Engineer: The binder covers a surface of a bacterial ester cyclase made of strands, neighbouring loops and parts of helices.

The target is: MAQADLLTIYRDYLRCLNARRWDELSRFVSDEVVHNGVRLRLSGYRAMLESDTDATPDLQFVPEILIADDRVVSCRLFFRCTPQRAFLGFEPTGGQVSFAEHAFYRFEDGRIAEVWSVIDKEAVREQISDQR

The starting antibody Fv is: VH: QVQLVQSGAEVKKPGASVKVSCKASGYKFTRHDMNWVRQATGQGLEWMGWMNAHNGKTGYAQKFQGRVTMTRNTSISTAYMELSSLRSEDTAVYYCARGLAYDKKKKEISTAVWGQGTTVTVSS VL: QSVLTQPPSVSAAPGQKVTISCSGSSSDIDLLKFYWYQQLPGTAPKLLIYSDKNRPSGIPDRFSGSKSGTSATLGITGLQTGDEADYYCGTNDPSRFPGLVFGGGTKLTVL

Modelled complex:
């Protein structure tokens, strides 16, 4: 699959997430998806995303850096949102938090098959602590 | 009660600078970005920039890059917007605005809060 | 630079429904969430809708928002004369996130 094709697919995936079109997620994510070494299946992957976005309804997946080859998309996503429930293991203050996520997505047949993701939880912890 | 109170109207000559203040009360100032938006008479809203009240980081609209500086003094819960090299086209009402917050007591999203506006008139 | 286009005006009678459209010029706008603001004459703007469809506290459910692709729509039902105002859509600019871009505004007249 050509590099430009994967970047287009990945941007469509982010549009799907930002619109909360969970019923369409199967267009982008394999039923056999593995996330950070855990086989979630599509249903588990969807549940993870629903939980995070329910905790912070104003969350938007915004790419700052996108790079791809013919099999993998890598990204830096940036977030600025207002958590309403426990989020990333932290109780909300009512204020905003910002943080980055860095991830690699391995694609098979035009769908996400494996994800390696790291979220900057220390940035969230520092902001929450200062807001108390 | 959350409130943003801005400094008073300003009349300036072309080439001068103006610094508008925005004092926040009723919430912890460092929890939220402050945005600055302007509106010329009979015109639409124009976003100028955001400022992170916690760390002072800013992002400016390209149109104002190089002419605008947004700062804060956290000890008095006050944000500032300074616009330099003023022109007649900068005549407008300038607003500070805080975005959404979560009200833990009411368990609901509080609306955004806007200051009352500061009229800046640039004339010779 | 992203541009949000709104009709300059709309009108409807009291008790009726009106919609106000907001069209984005860039595919990146399809990625982002929309906001709607009401500005009554002589006042600061007031947020009606965030994240495409959500109402902050105090906004009645006769105000609704939706998004399709790069376009957003504000719906107002049960129109009242007090709804006569300017309405602005807004979205984030991805190149300056969380920075904002506003539409040109729509004047609502309640006849």

Numbering runs sequentially along each chain. HC and LC mark the binder's heavy and light chains, and unprefixed residues are the target's.

Analyst: The structures and binding effects are all model predictions, so experiments might show something different.

Engineer: The first round is LC P98M, at a proline resting against R80. Does it weaken the interaction?

Analyst: Yes, the predicted interaction weakens greatly, and the starting design remains the current lead. No reliable pose emerges; proline's rigidity may be shaping this loop.

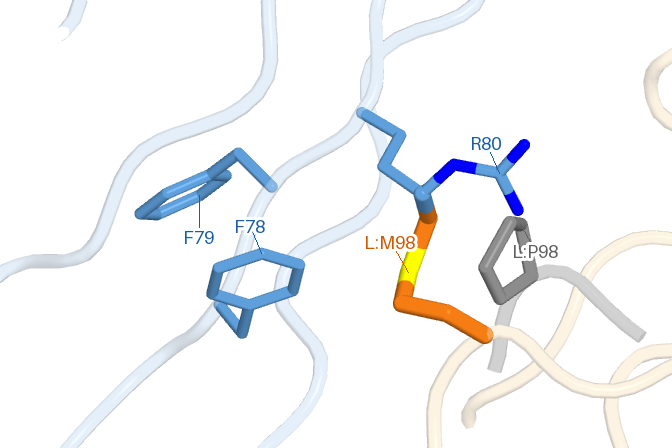
LC P98M near F78, F79 and R80, with the old side chain gray, the new one orange and target residues blue. Only one of the repeated predictions is pictured each time, with dashes for its possible hydrogen bonds; only those that persist from model to model count as bonds in the text.

Engineer: LC K33 hydrogen-bonds to the N18 backbone, contacts Q60 and sits near R20. Tell me what LC K33L does to affinity.

Analyst: It raises predicted affinity and joins the current lead. Leucine lies against D58 and Q60, keeping a backbone hydrogen bond to Q60, and probably helps by removing repulsion with R20. Elsewhere, HC Y102 gains P92 and LC S51 gains P57, while HC K28 and LC L31 lose some contacts.

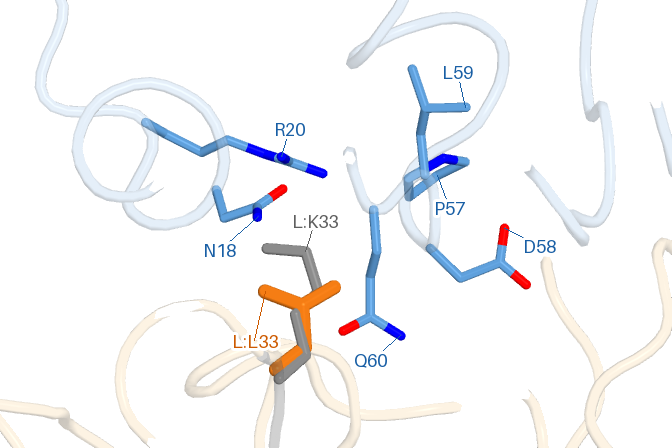
LC K33L among N18, R20, D58 and Q60.

Engineer: HC D33 forms a salt bridge with R80, and HC Y102 lies against Q84, P92 and G94. How would binding shift with HC D33E/Y102H?

Analyst: It would likely weaken sharply, so neither is kept. The pose is uncertain, and the two effects cannot be separated.

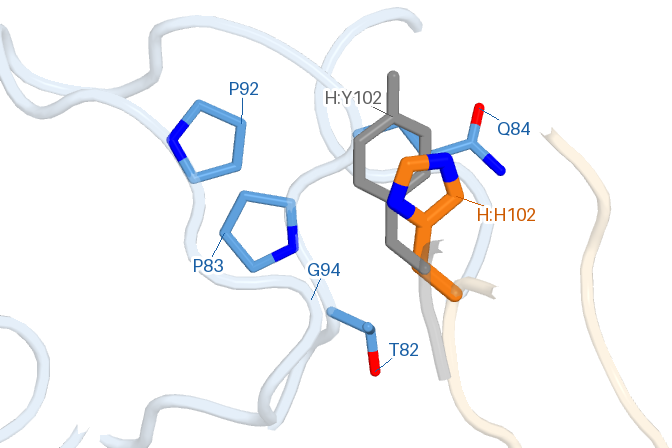
HC Y102H near Q84, P92 and G94.

Engineer: HC K104 touches T93, and LC S51 hydrogen-bonds to the P57 backbone. Does HC K104W/LC S51F make the binder less effective?

Analyst: Yes, far less effective in the prediction, and the pair is dropped. No dependable pose forms; either bulky ring might crowd the interface.

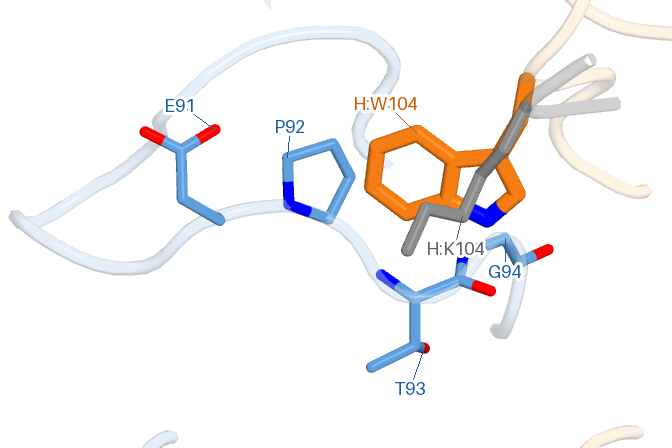
HC K104W near P92, T93 and G94.

Engineer: HC H32 contacts G95, while LC F97 nestles among Q60, V62, F78, F79 and R80. Could HC H32N/LC F97N weaken the interaction?

Analyst: Yes, a large loss is predicted, so the current lead stands. The pose shifts, HC N32 only grazes G95 and Q96, and LC N97 holds no lasting contact. Lost aromatic packing is a plausible cause, though this round isolates neither change.

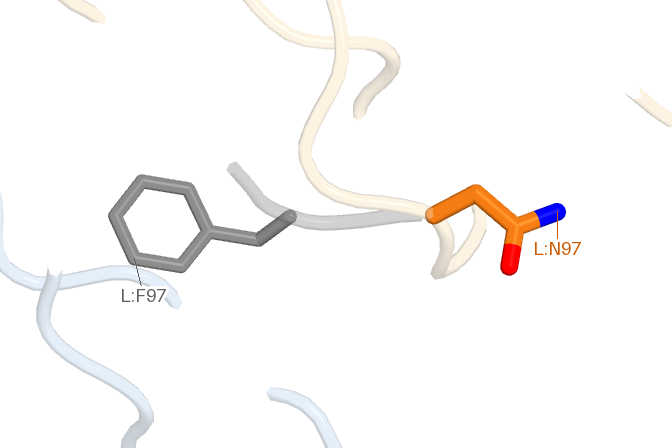
LC F97N, with no target residue close enough to be drawn.

Engineer: HC H54 touches and hydrogen-bonds to D130. Will HC H54Q let the binder engage more strongly?

Analyst: No, about as strongly in the model, so histidine stays. Glutamine hydrogen-bonds to Q131 and the Q127 backbone instead, apparently an even trade.

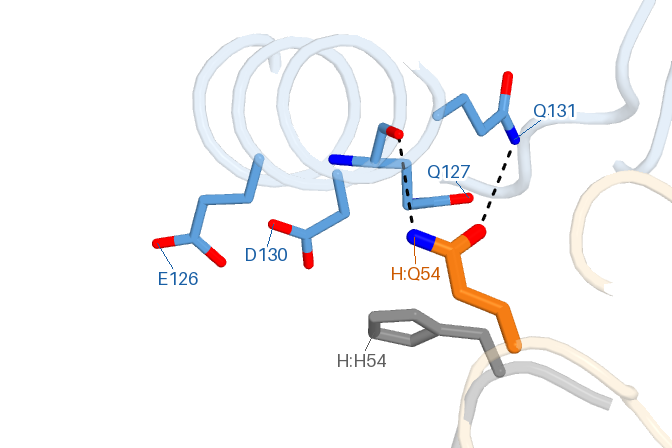
HC H54Q beside Q127, D130 and Q131.

Engineer: HC Y102H/K104T alters the ring against Q84, P92 and G94 and the lysine against T93. Does it weaken the interaction?

Analyst: Yes, predicted binding falls steeply, and both are discarded. There is no trustworthy pose. Histidine is shared with an earlier unfavorable pair, which casts suspicion on it without proving it responsible.

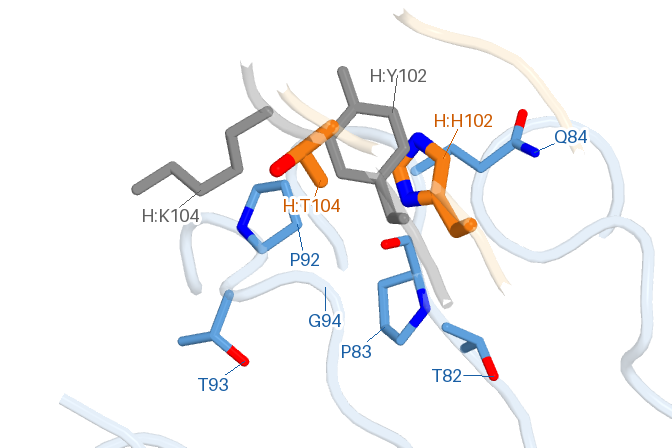
HC Y102H/K104T near Q84, P92, T93 and G94.

Engineer: HC K104 meets T93, and LC N92 hydrogen-bonds to Q60. Tell me what HC K104P/LC N92D does to affinity.

Analyst: It lowers computed affinity greatly, leaving the current lead in place. The pose is unresolved. Proline could distort the HC loop, or aspartate could bury a charge near Q60.

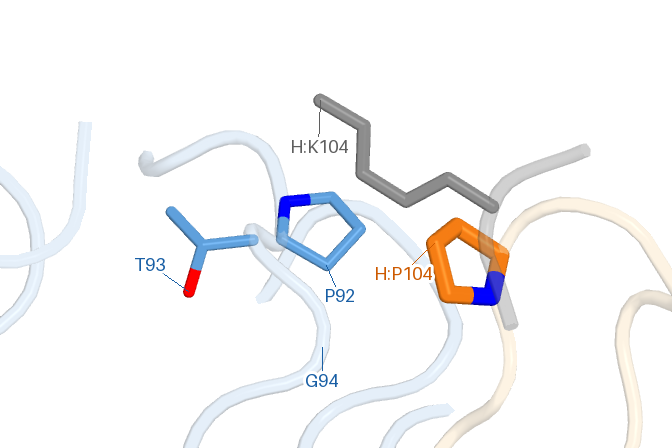
HC K104P beside P92, T93 and G94.

Engineer: How would binding shift with LC S51K, replacing the serine bonded to the P57 backbone?

Analyst: It is expected to weaken considerably, so serine stays. Lysine keeps that bond, but in a different pose and close to R20. Its length and the like charges may both count against it.

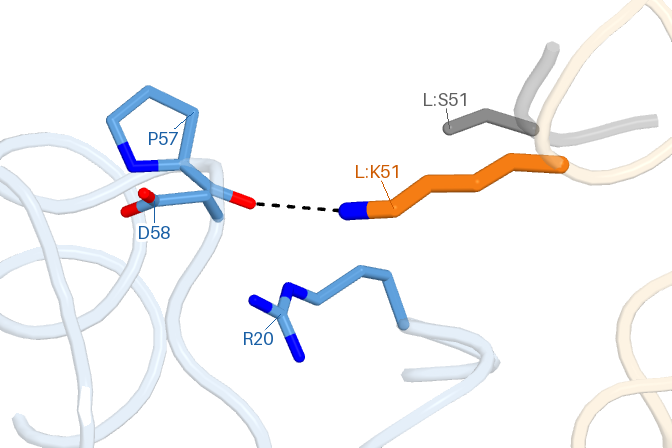
LC S51K with R20, P57 and D58.

Engineer: HC D33 pairs with R80, and its backbone bonds to Q96. Does HC D33T render the binder less effective?

Analyst: Yes, much less effective as modelled, and it is not kept. No settled pose appears. Threonine cannot form the salt bridge, and the earlier glutamate pair hints that length might matter as well as charge.

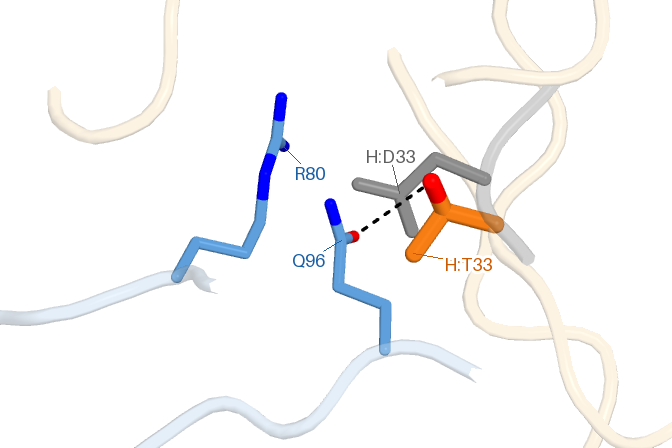
HC D33T near R80 and Q96.

Engineer: Could LC F97N alone weaken the interaction, replacing the ring against Q60, V62 and F78 through R80?

Analyst: Yes, the predicted loss is large, so phenylalanine stays. Asparagine makes no stable contact, and contacts elsewhere with P57, D58 and P92 disappear. The ring probably anchors the binder on these strands, which a small polar group cannot cover.

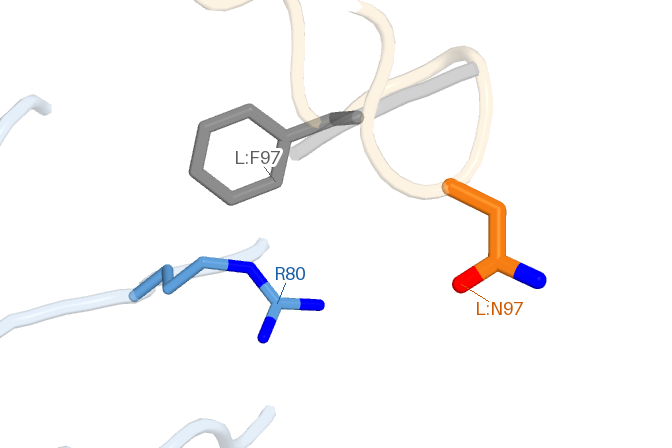
LC F97N with R80.

Engineer: Will LC P98D, at the proline against R80, let the binder engage more strongly?

Analyst: No, far less strongly by prediction, and proline is retained. Despite the opposite charges, no credible pose results. As with methionine, losing proline's backbone constraint may be the problem.

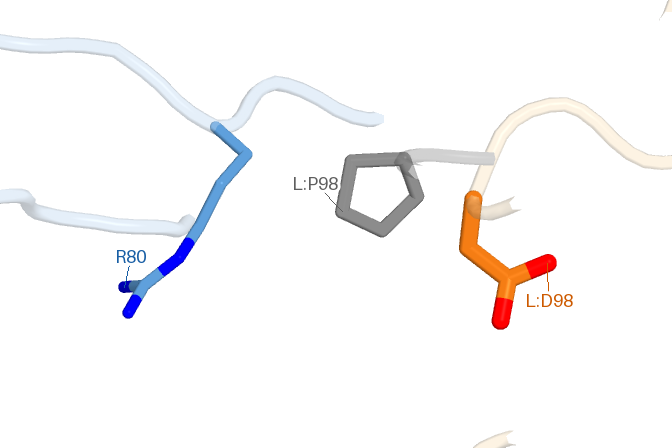
LC P98D beside R80.

Engineer: LC L32 only brushes Q60 and V62. Does LC L32K weaken the interaction?

Analyst: Yes, modelled binding drops severely, so the current lead holds. The pose is uncertain, and such light contacts do not explain the loss. Leucine may support its own loop.

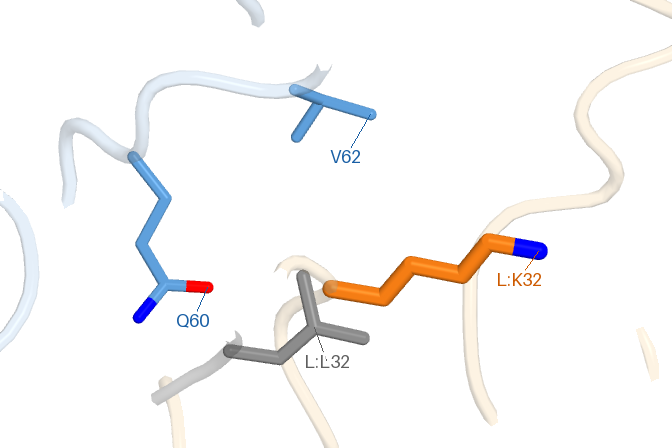
LC L32K near Q60 and V62.

Engineer: HC Y102 covers Q84, P92 and G94, with a backbone-to-backbone bond to G94, while LC D52 grazes N18. Tell me what HC Y102W/LC D52E does to affinity.

Analyst: It lowers predicted affinity and is set aside. Tryptophan still meets Q84 and G94 but loses P92 and the G94 bond, and LC E52 skims A19. The larger ring may fit poorly, though either change could be responsible.

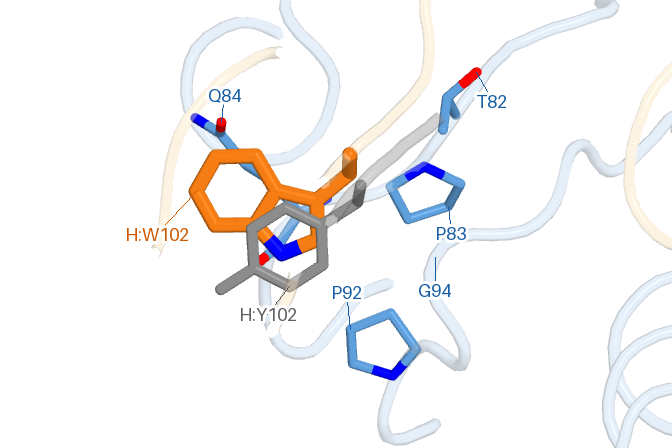
HC Y102W near Q84, P92 and G94.

Engineer: From those same contacts, how would binding shift with HC Y102F/LC D52N?

Analyst: It is predicted to strengthen, and both enter the current lead. Phenylalanine keeps the packing and the G94 bond, giving up tyrosine's hydrogen bond to the Q84 backbone. LC N52 lightly touches N18 and A19. The hydroxyl seems dispensable, but the contacts neither explain the gain nor assign it to one change.

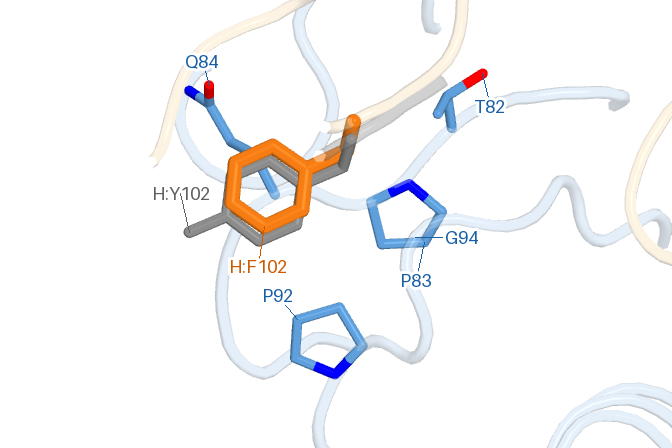
HC Y102F near Q84, P92 and G94.

Engineer: LC Y50, in the framework, just reaches P57. Does LC Y50I make the binder less effective?

Analyst: Yes, less effective in the model, so tyrosine stays. Isoleucine has no persistent target contact, although HC D33 gains packing against Q96. The shorter side chain may simply lack the reach.

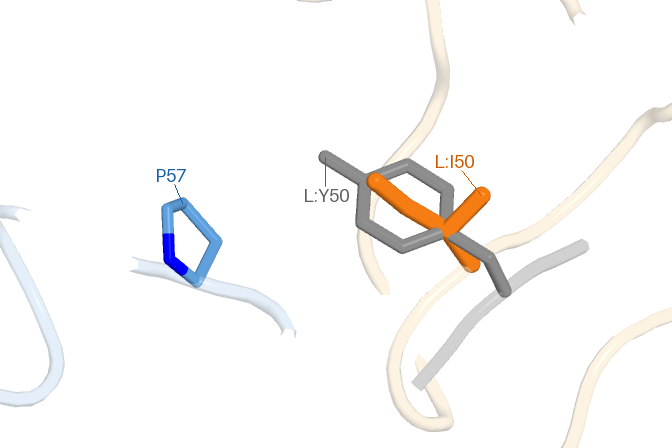
LC Y50I with P57.

Engineer: LC N54 also grazes P57. Could LC N54L weaken the interaction?

Analyst: Unlikely; it is expected to strengthen it, and it joins the current lead. Leucine still only brushes P57, but HC I109 now rests against P57 and LC Y35 hydrogen-bonds to Q60, suggesting an indirect benefit.

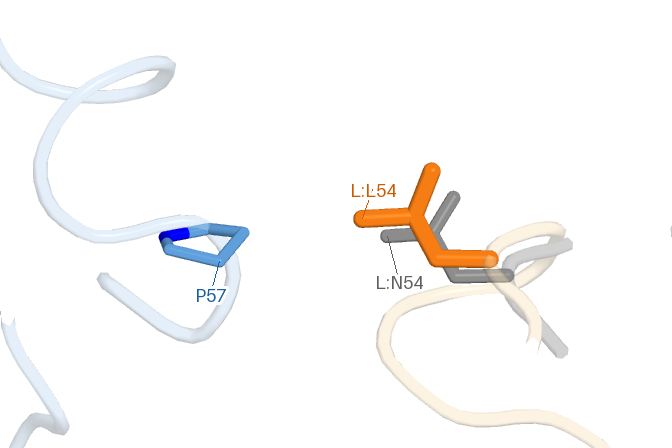
LC N54L with P57.

Engineer: Which design is best overall?

Analyst: The one carrying HC Y102F and LC K33L/D52N/N54L. Its predicted binding is far better than at the start, and its interface is modelled with confidence.

Its sequence is: VH: QVQLVQSGAEVKKPGASVKVSCKASGYKFTRHDMNWVRQATGQGLEWMGWMNAHNGKTGYAQKFQGRVTMTRNTSISTAYMELSSLRSEDTAVYYCARGLAFDKKKKEISTAVWGQGTTVTVSS VL: QSVLTQPPSVSAAPGQKVTISCSGSSSDIDLLLFYWYQQLPGTAPKLLIYSNKLRPSGIPDRFSGSKSGTSATLGITGLQTGDEADYYCGTNDPSRFPGLVFGGGTKLTVL

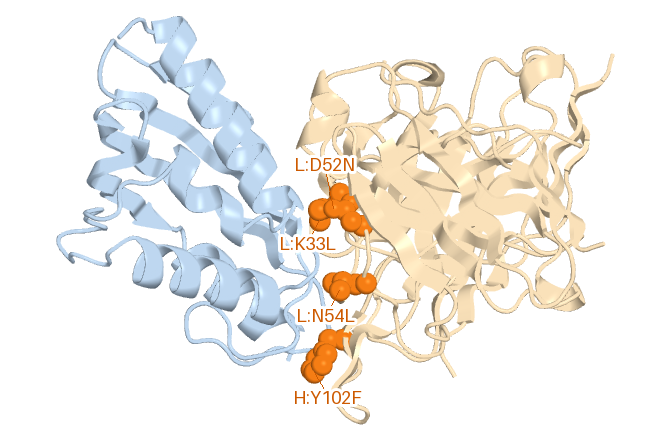
The final complex, with the target pale blue, the binder pale orange and side chains that differ from the start as orange spheres.

Engineer: What does this target want from a binder?

Analyst: On the strands, the predictions favor an aromatic ring at LC F97, rigid LC P98 beside it, and the short acidic HC D33 paired with R80. Along the loop from P92 to Q96, they favor backbone hydrogen bonds from HC R31 and HC F102, with the latter's six-membered ring lying against the target, though every change to that ring comes paired with another.

Around P57 to Q60, they favor uncharged side chains: leucine at LC positions 32, 33 and 54, small LC S51 and aromatic LC Y50, with LC Y35 and LC N92 hydrogen-bonding to Q60. LC D30 adds a salt bridge to R15, and HC position 54 accepts histidine or glutamine.

They argue against lysine near R20 or at LC position 32, against replacing the LC proline or the HC aspartate beside R80, and against trading the rings of LC F97 and LC Y50 for smaller side chains.